# Designing a minibinder against a Paenibacillus death-on-curing toxin

The target, a type II toxin-antitoxin system death-on-curing family toxin from an unclassified Paenibacillus: MYIQVTLEQIIMFHDFTLEQDGGLSGIKDYGHLEAIWDKPFHHYFGEELYPGLAYKAAIYLESIAQAHAFNDANKRTAVLVMLAFLSMNGRPLRCSEKELFDITIALVTRQIDIGIATNWIALNI

The starting binder, 82 residues long: MTERERRREELVERLYELGQQMLRVLSSSEFFGDDDDDDFDIDVPAFLEVLYLYLSSLRDQFGFDTDELEEMAEEVIARLFA

In silico complex, binder last:
């Protein structure tokens, strides 16, 4: 059983990244986050949709990074939430910042799919 | 050292390592910005709250009270910004 990142925690990470964006006035829109915050732990007919720690981490990264098109804070929020999730569950991600950036961009721009991101995370925890 | 002290050190070290990684992500103009170089000022009180919420998620597993979690978060902040 994995420790879930709560909506409150995701919002806190998001607000934190907005404050660190060097004075850019971002549009705060929590509606999308409220709709997807628990996605990694969704079930369908009693079965987990995203079984496994690495798969859930990839879902955090993908779903939060695509939360709002007008604000790069969503990509940073998604990365921070994923890193915290893995750390909370005792499997911190080990990679360079460049690798982390590259995988995030590739996933968000659909250059790779969720399965590829999941496998990469699994190899690096 | 007691088992409780060992758990405390483990949690503090885990949070310190995560905090370092977070700061590298937030400050890296090379790898996470389409943005220009910005002089990134960390809001330390806000970061403390983020770290505290992380510890709160682990409270039941590690058996620490609110005051202890606050002390651990403050210790990590002090190390990160020393």
């Amino acid at each position: 059983m994995y420790i879930q990142v709560t909506l409150e925690q995701i919002i806190m990470f998001h607000d934190f990244t907005l404050e660190q964006d060097g004075g850019l006035s971002g549009i705060k829109d929590y509606g999308h986050l409220e709709a997807i915050w628990d996605k990694p732990f969704h079930h369908y007919f009693g079965e987990e949709l995203y079984p496994g720690l690495a798969y859930k981490a990839a879902i955090y990264l993908e779903s939060i990074a695509q939360a709002h098109a007008f604000n790069d804070a969503n990509k940073r929020t998604a990365v921070l939430v994923m890193l915290a999730f893995l750390s909370m569950n005792g499997r911190p991600l080990r990679c360079s910042e460049k690798e982390l950036f590259d995988i995030t961009i590739a996933l968000v721009t659909r250059q790779i799919d969720i399965g590829i991101a999941t496998n990469w995370i699994a190899l690096n925890i | 050292m007691t088992e409780r002290e060992r758990r405390r050190e483990e949690l503090v070290e885990r949070l310190y390592e995560l905090g370092q990684q977070m700061l590298r992500v937030l400050s890296s103009s090379e790898f996470f910005g389409d943005d220009d170089d910005d002089d990134f000022d960390i809001d330390v009180p806000a970061f403390l709250e983020v770290l505290y919420l992380y510890l709160s998620s682990l409270r039941d597993q590690f058996g620490f009270d609110t005051d202890e979690l606050e002390e651990m978060a403050e210790e990590v902040i002090a190390r990160l910004f020393a």

The site is mostly helical. Binder helix 1 lies against target Leu80, Leu83, Ala84 and Ser87, while helix 2 covers target Met12, Phe13, Phe16 and Met88. The loop between them reaches target Phe101 and Gln20. Every structure and binding effect here is a computed prediction, not a measurement.

## Round 1: phenylalanine 31 to tyrosine, phenylalanine 40 to valine, glutamate 49 to aspartate

How do these substitutions affect the starting design? Predicted affinity is lower. Binder Tyr31 keeps target Phe101 and adds Glu97 and Lys98, but Val40 loses target Gln20, and the shorter Asp49 only grazes target Met12. The losses may outweigh the gain, and the start remains the running best.

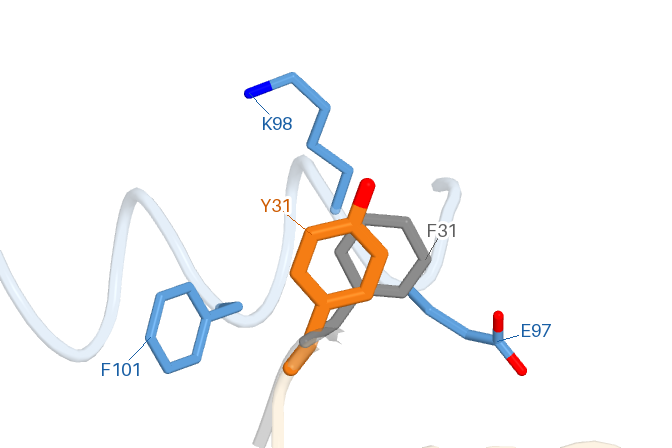
Phenylalanine 31 to tyrosine near target Glu97, Lys98 and Phe101, with the old side chain gray, the new one orange and target residues blue. These views use one predicted model apiece and draw its polar contacts as dashes; a bond that most other predictions lack is treated as absent in the text.

## Round 2: aspartate 43 to serine, leucine 58 to isoleucine

What follows from one substitution in the loop and one in helix 2? The modelled interface deteriorates sharply. Binder Ser43 removes a like charge near target Glu19, and Ile58 still meets target Ile3 and Met88. Neither explains the drop. Elsewhere, binder Arg14 loses its hydrogen bonds to the backbone of target Ser87 and Met88, a possible cause. The pair is discarded.

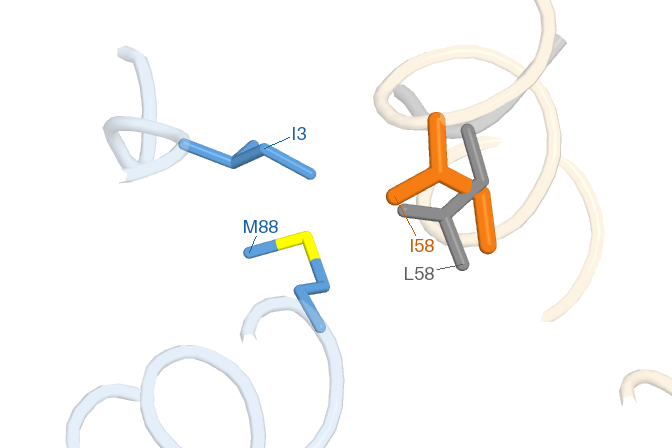
Leucine 58 to isoleucine beside target Ile3 and Met88.

## Round 3: leucine 18 to phenylalanine, valine 25 to tyrosine, phenylalanine 32 to tyrosine

What do three new aromatic side chains do? Predicted affinity is higher, and all three enter the running best. Binder Phe18 retains target Leu83, Ala84 and Ser87 while reaching Phe13. Tyr25 keeps target Val79 and exchanges Leu80 for Leu100, and Tyr32 rests against target Arg76, which its predecessor only brushed. Fuller coverage of a largely nonpolar surface plausibly helps, though no single substitution can claim the credit.

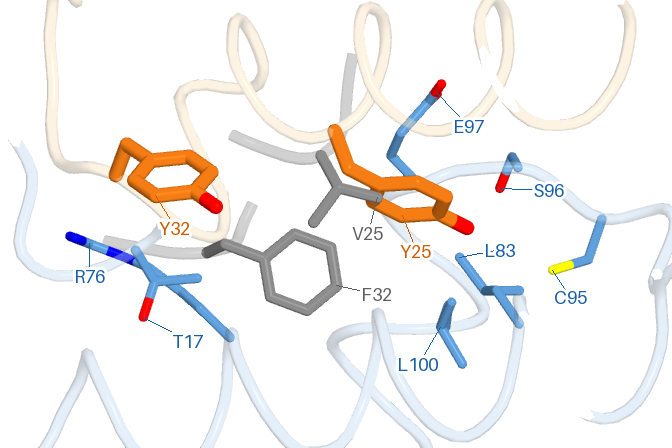
Valine 25 to tyrosine and phenylalanine 32 to tyrosine, with target Arg76, Leu83, Glu97 and Leu100.

## Round 4: tyrosine 32 to lysine, alanine 46 to glycine, phenylalanine 47 to serine

How does the running best respond to a new charge and two smaller residues? Predicted affinity is about the same. Binder Lys32 hardly reaches target Arg76, and Gly46 and Ser47 largely let go of target Phe16. Those contacts may be dispensable, or offset by a new hydrogen bond from binder Tyr25 to the backbone of target Cys95. Nothing is carried forward.

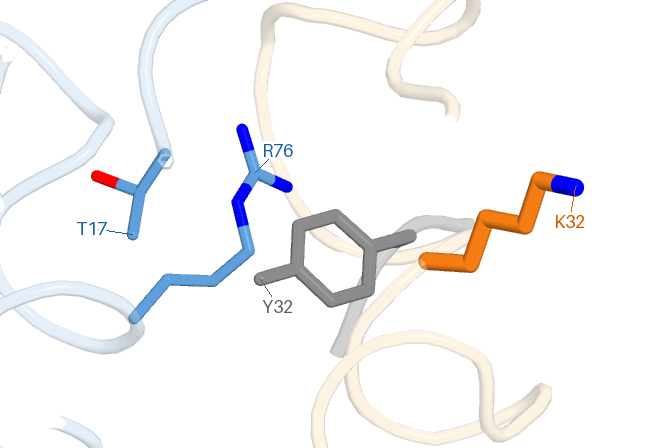
Tyrosine 32 to lysine near target Thr17 and Arg76.

## Round 5: arginine 14 to methionine, leucine 26 to alanine, leucine 58 to asparagine

What happens when both helices change at once? Predicted affinity is much lower, so the running best stands. Binder Met14 cannot donate the hydrogen bond that arginine makes to the backbone of target Met88. Polar Asn58 also loses target Met88, keeping only Ile3, while Ala26 still touches target Phe16. Weaker anchoring around that methionine is one possible explanation.

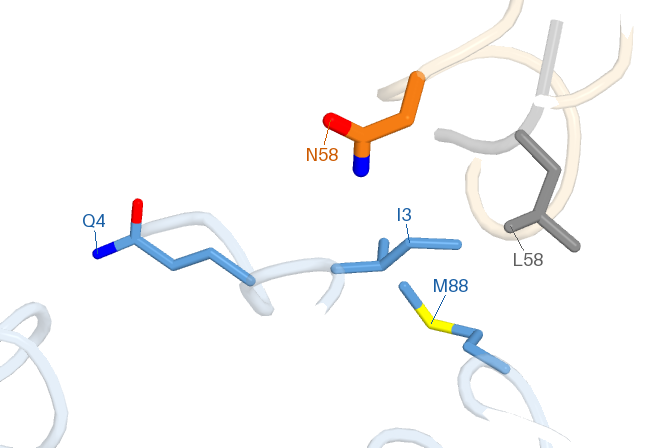
Leucine 58 to asparagine with target Ile3, Gln4 and Met88.

## Round 6: tyrosine 25 to valine, aspartate 37 to serine

What comes of restoring the original valine while removing a loop charge? The modelled interface is essentially as good as before. Binder Val25 returns to target Val79 and Leu80, giving up Leu100, and position 37 has no lasting target contact either way. Both nonpolar arrangements appear to serve, so Tyr25 is probably not the sole source of the gain in round 3. The running best is kept.

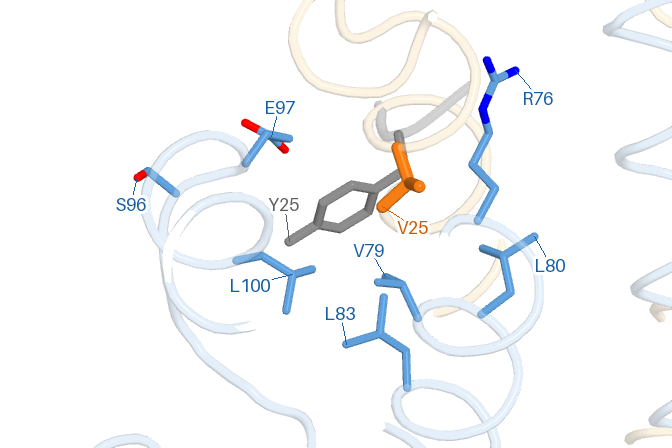
Tyrosine 25 to valine among target Val79, Leu80 and Leu100.

## Round 7: arginine 24 to asparagine, glutamate 30 to methionine, glutamate 49 to valine

What is the effect of neutralizing three charges? Predicted affinity holds roughly level, and the trio is not adopted. Binder Asn24 still touches target Glu97 but forms no salt bridge. Met30 leaves target Lys98 and Phe101, while Val49 maintains the contact with target Met12. The salt bridge seems optional here, perhaps because water competes well for such charges.

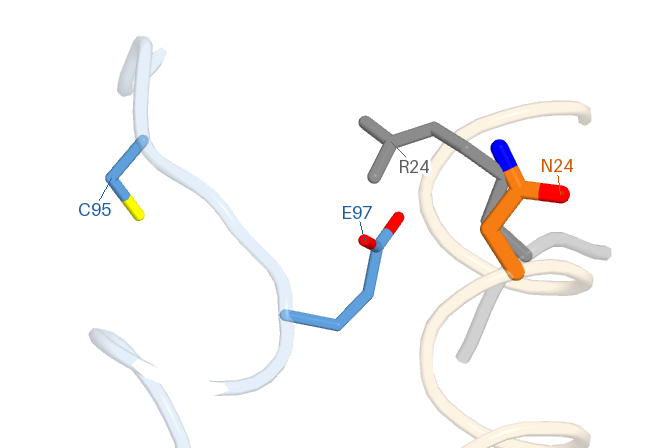
Arginine 24 to asparagine next to target Cys95 and Glu97.

## Round 8: phenylalanine 31 to tryptophan, tyrosine 32 to aspartate, alanine 46 to tyrosine

How do two larger side chains and a new acid fare? The modelled interface deteriorates, and all three are dropped. Binder Trp31 spreads across target Lys75, Arg76, Val79, Phe101 and Thr104, losing Leu100. Tyr46 adds target Met12 and Asp15 to Phe16, hydrogen bonding to the aspartate. Asp32 loses target Arg76, but lysine there also gives up most of that contact without evident cost. The contacts leave this decline unexplained.

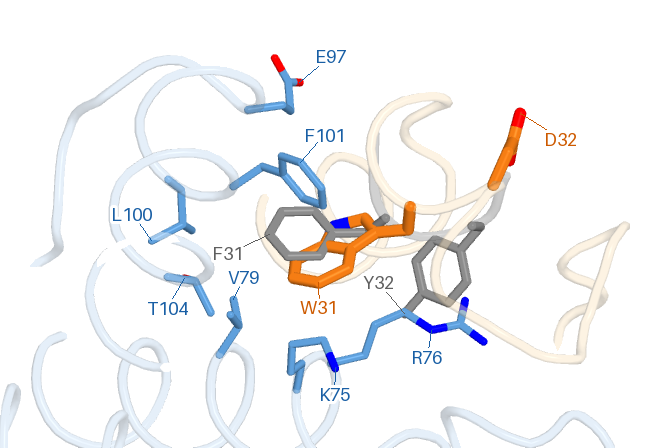
Phenylalanine 31 to tryptophan and tyrosine 32 to aspartate, with target Lys75, Arg76, Val79 and Phe101.

## Round 9: phenylalanine 18 to leucine, tyrosine 32 to arginine

What does the original leucine do alongside a basic loop residue? Predicted affinity barely moves, leaving the running best in place. Binder Leu18 gives up target Phe13 but holds Leu83, Ala84 and Ser87. Arg32 puts a like charge near target Arg76, while binder Arg14 regains its hydrogen bond to the backbone of target Ser87. Together with round 6, this suggests that no one ring from round 3 is indispensable.

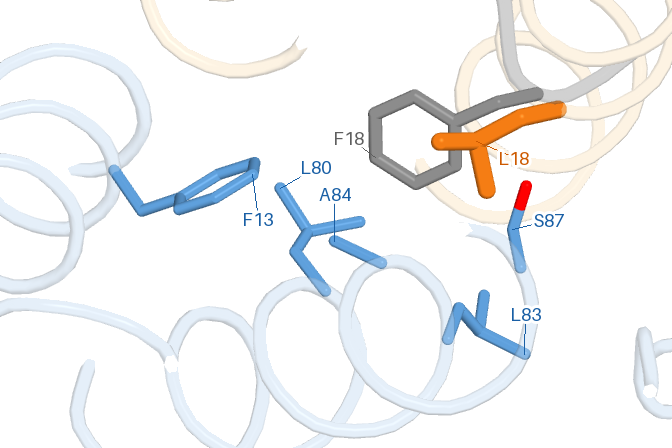
Phenylalanine 18 to leucine facing target Phe13, Leu83, Ala84 and Ser87.

## Round 10: phenylalanine 31 to histidine, alanine 46 to methionine

What do a smaller ring and a longer helix 2 side chain bring? The modelled interface improves, and both substitutions join the running best. Binder His31 keeps target Phe101 and trades Val79 and Leu100 for Arg76. Where alanine meets only target Phe16, flexible Met46 also lies along Met12, Asp15 and Glu19. That wider coverage may help, but Tyr46 also widens it in a poorer design, so fit or the accompanying histidine could matter as much.

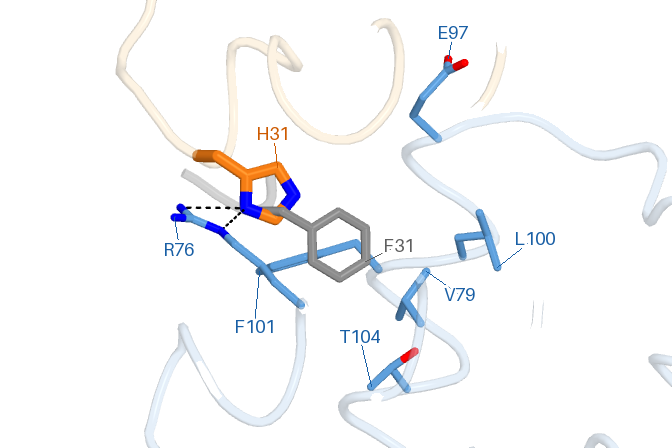
Phenylalanine 31 to histidine with target Arg76, Val79, Leu100 and Phe101.

## Round 11: glutamine 21 to phenylalanine, phenylalanine 47 to isoleucine, glutamine 61 to aspartate

How does the running best take these three helix substitutions? Predicted affinity is far lower, and the binder cannot be placed reliably, so its new contacts are unknown. Beforehand, binder Gln21 rests on target Leu83 and hydrogen bonds to the backbone of Leu93, Phe47 meets target Phe16, and Gln61 skims target Ile3. Phenylalanine cannot make the Gln21 bond, which makes that substitution a suspect, though an unproven one. The set is rejected.

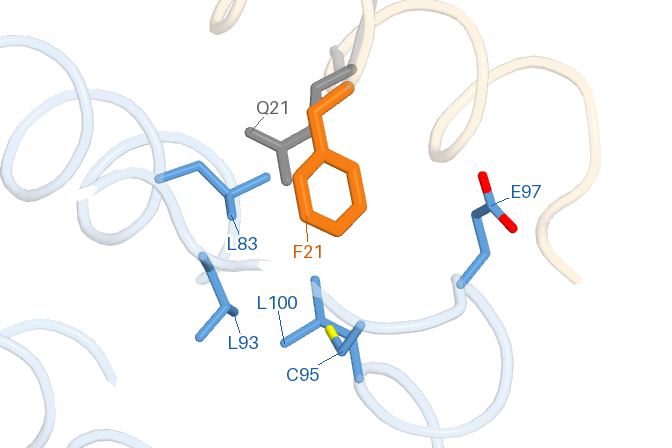
Glutamine 21 to phenylalanine with target Leu83, Leu93 and Leu100.

## Round 12: arginine 14 to serine, leucine 26 to alanine

What happens with two shorter side chains on helix 1? The modelled interface deteriorates badly, and neither is kept. Binder Ser14 loses the hydrogen bond to target Met88. Ala26 retains target Phe16 and gains a backbone hydrogen bond with Arg76, but loses Leu80. Round 5 alters the same two positions, so their effects cannot be separated.

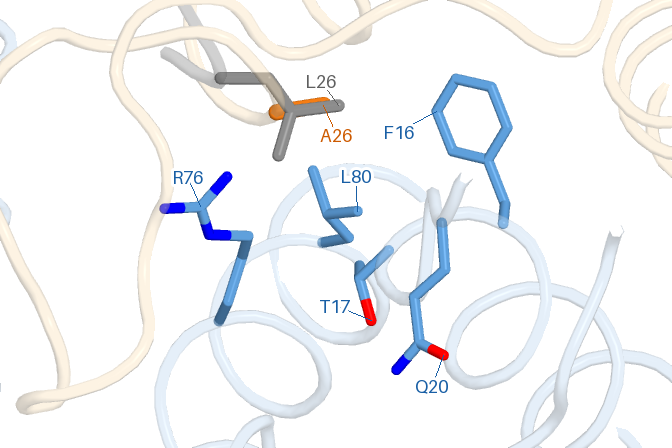
Leucine 26 to alanine near target Phe16, Arg76 and Leu80.

## Round 13: leucine 58 to threonine, glutamine 61 to glutamate

What do two more polar residues do late in helix 2? Predicted affinity is practically unchanged. Binder Thr58 keeps target Ile3 but loses Met88, whose backbone gains a hydrogen bond from binder Tyr54. Glu61 makes no persistent contact. Since threonine is tolerated, position 58 looks less likely to explain rounds 2 and 5. The running best stays.

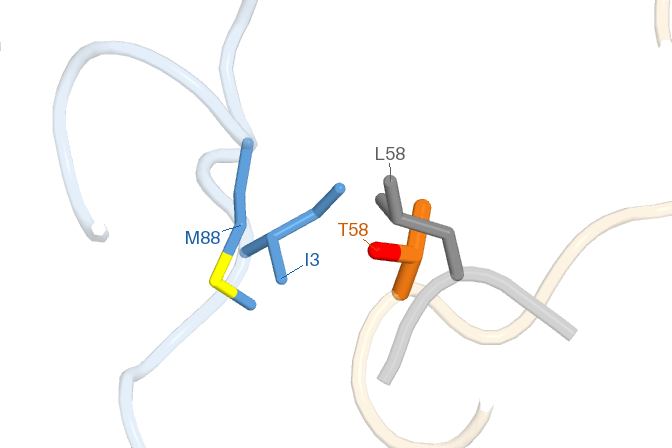
Leucine 58 to threonine beside target Ile3 and Met88.

## Round 14: arginine 14 to lysine, aspartate 43 to glutamate

How do two charge-preserving substitutions perform? Predicted affinity is much lower, and the pair is set aside. Binder Lys14 only brushes target Ser87, Met88 and Gly90, without the backbone hydrogen bond. Glu43 moves away from target Glu19 and grazes Phe16 and Gln20. Arginine's reach and multiple hydrogen bond donors may matter more than its charge, although both replacements of Asp43 also occur in much poorer designs.

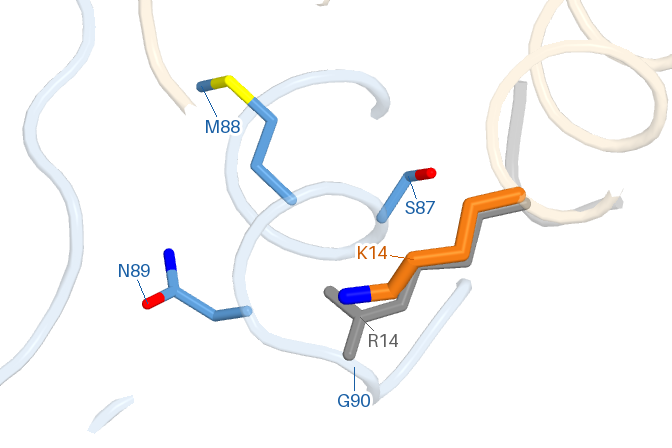
Arginine 14 to lysine with target Ser87, Met88, Asn89 and Gly90.

## Round 15: methionine 22 to phenylalanine, isoleucine 42 to proline

What results from a ring in helix 1 and a proline in the loop? The modelled interface neither improves nor deteriorates appreciably. Binder Phe22 meets the same target Phe13, Phe16 and Leu80 as methionine, suggesting that this nonpolar patch accepts either shape. Pro42 loosens the contact with target Phe16 at no evident cost. Neither is carried forward.

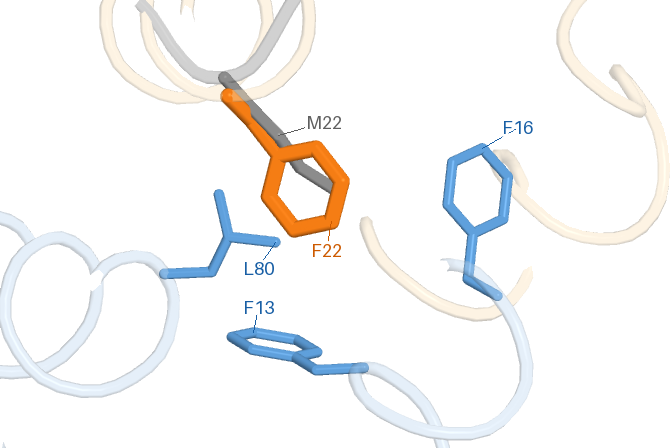
Methionine 22 to phenylalanine against target Phe13, Phe16 and Leu80.

## Round 16: leucine 26 to phenylalanine, glutamate 49 to isoleucine

What do these two nonpolar replacements do? Predicted affinity is lower, so the running best remains. Binder Phe26 keeps target Phe16 and Leu80 and extends to Thr17, Gln20 and Arg76. Ile49 stays on target Met12, like the tolerated valine of round 7. The ring may therefore crowd its polar neighbours, though the substitutions are not tested apart.

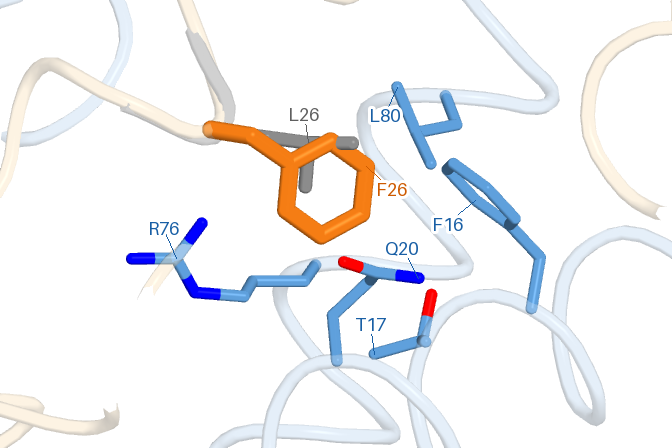
Leucine 26 to phenylalanine among target Phe16, Thr17, Gln20, Arg76 and Leu80.

## Round 17: arginine 24 to leucine, histidine 31 to glutamate, valine 50 to serine

What follows from changing both helices and the loop? The modelled interface deteriorates steeply, and the set is discarded. Binder Leu24 leaves target Glu97, and Glu31 leaves target Arg76 and Phe101. Ser50 abandons target Phe13 and Phe16 and scarcely touches Met12. Because round 7 tolerates losing the salt bridge, the lost packing at positions 31 and 50 is the likelier cause.

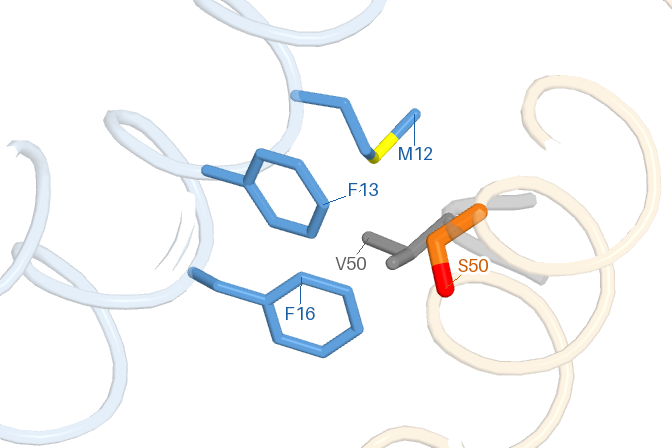
Valine 50 to serine facing target Met12, Phe13 and Phe16.

## The resulting design

The overall best is the design from round 10: MTERERRREELVERLYEFGQQMLRYLSSSEHYGDDDDDDFDIDVPMFLEVLYLYLSSLRDQFGFDTDELEEMAEEVIARLFA

It carries Phe18, Tyr25, His31, Tyr32 and Met46. Its interface is modelled with confidence, and its predicted affinity is higher than that of the start.

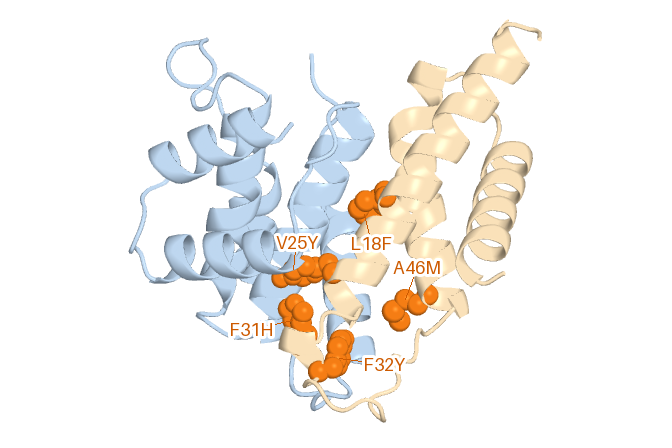
The final complex, with the target pale blue, the binder pale orange and side chains that differ from the start as orange spheres.

## What this target wants from a binder

The predictions favor a nonpolar core over target Met12, Phe13, Phe16, Val79, Leu80 and Leu83. On the binder, that means phenylalanine or leucine at 18, methionine or phenylalanine at 22, tyrosine or valine at 25, leucine at 26 and valine at 50. They also favor His31, against target Arg76 and Phe101, paired with Met46 along the helix bearing target Phe16.

Hydrogen bonds surround this core. Binder Arg14 and Gln21, which reach the backbone of target Met88 and Leu93, look worth keeping. Tyr54 and Ser57 bond to target Ser87 and Gln9, but are never varied. Position 32 and the salt bridge at 24 appear more forgiving.

Although every substitution is tested in company, the predictions argue against replacing Arg14 or Asp43, putting alanine or phenylalanine at 26, using larger rings or glutamate at 31, or placing serine at 50. Extra contacts alone do not ensure higher predicted affinity.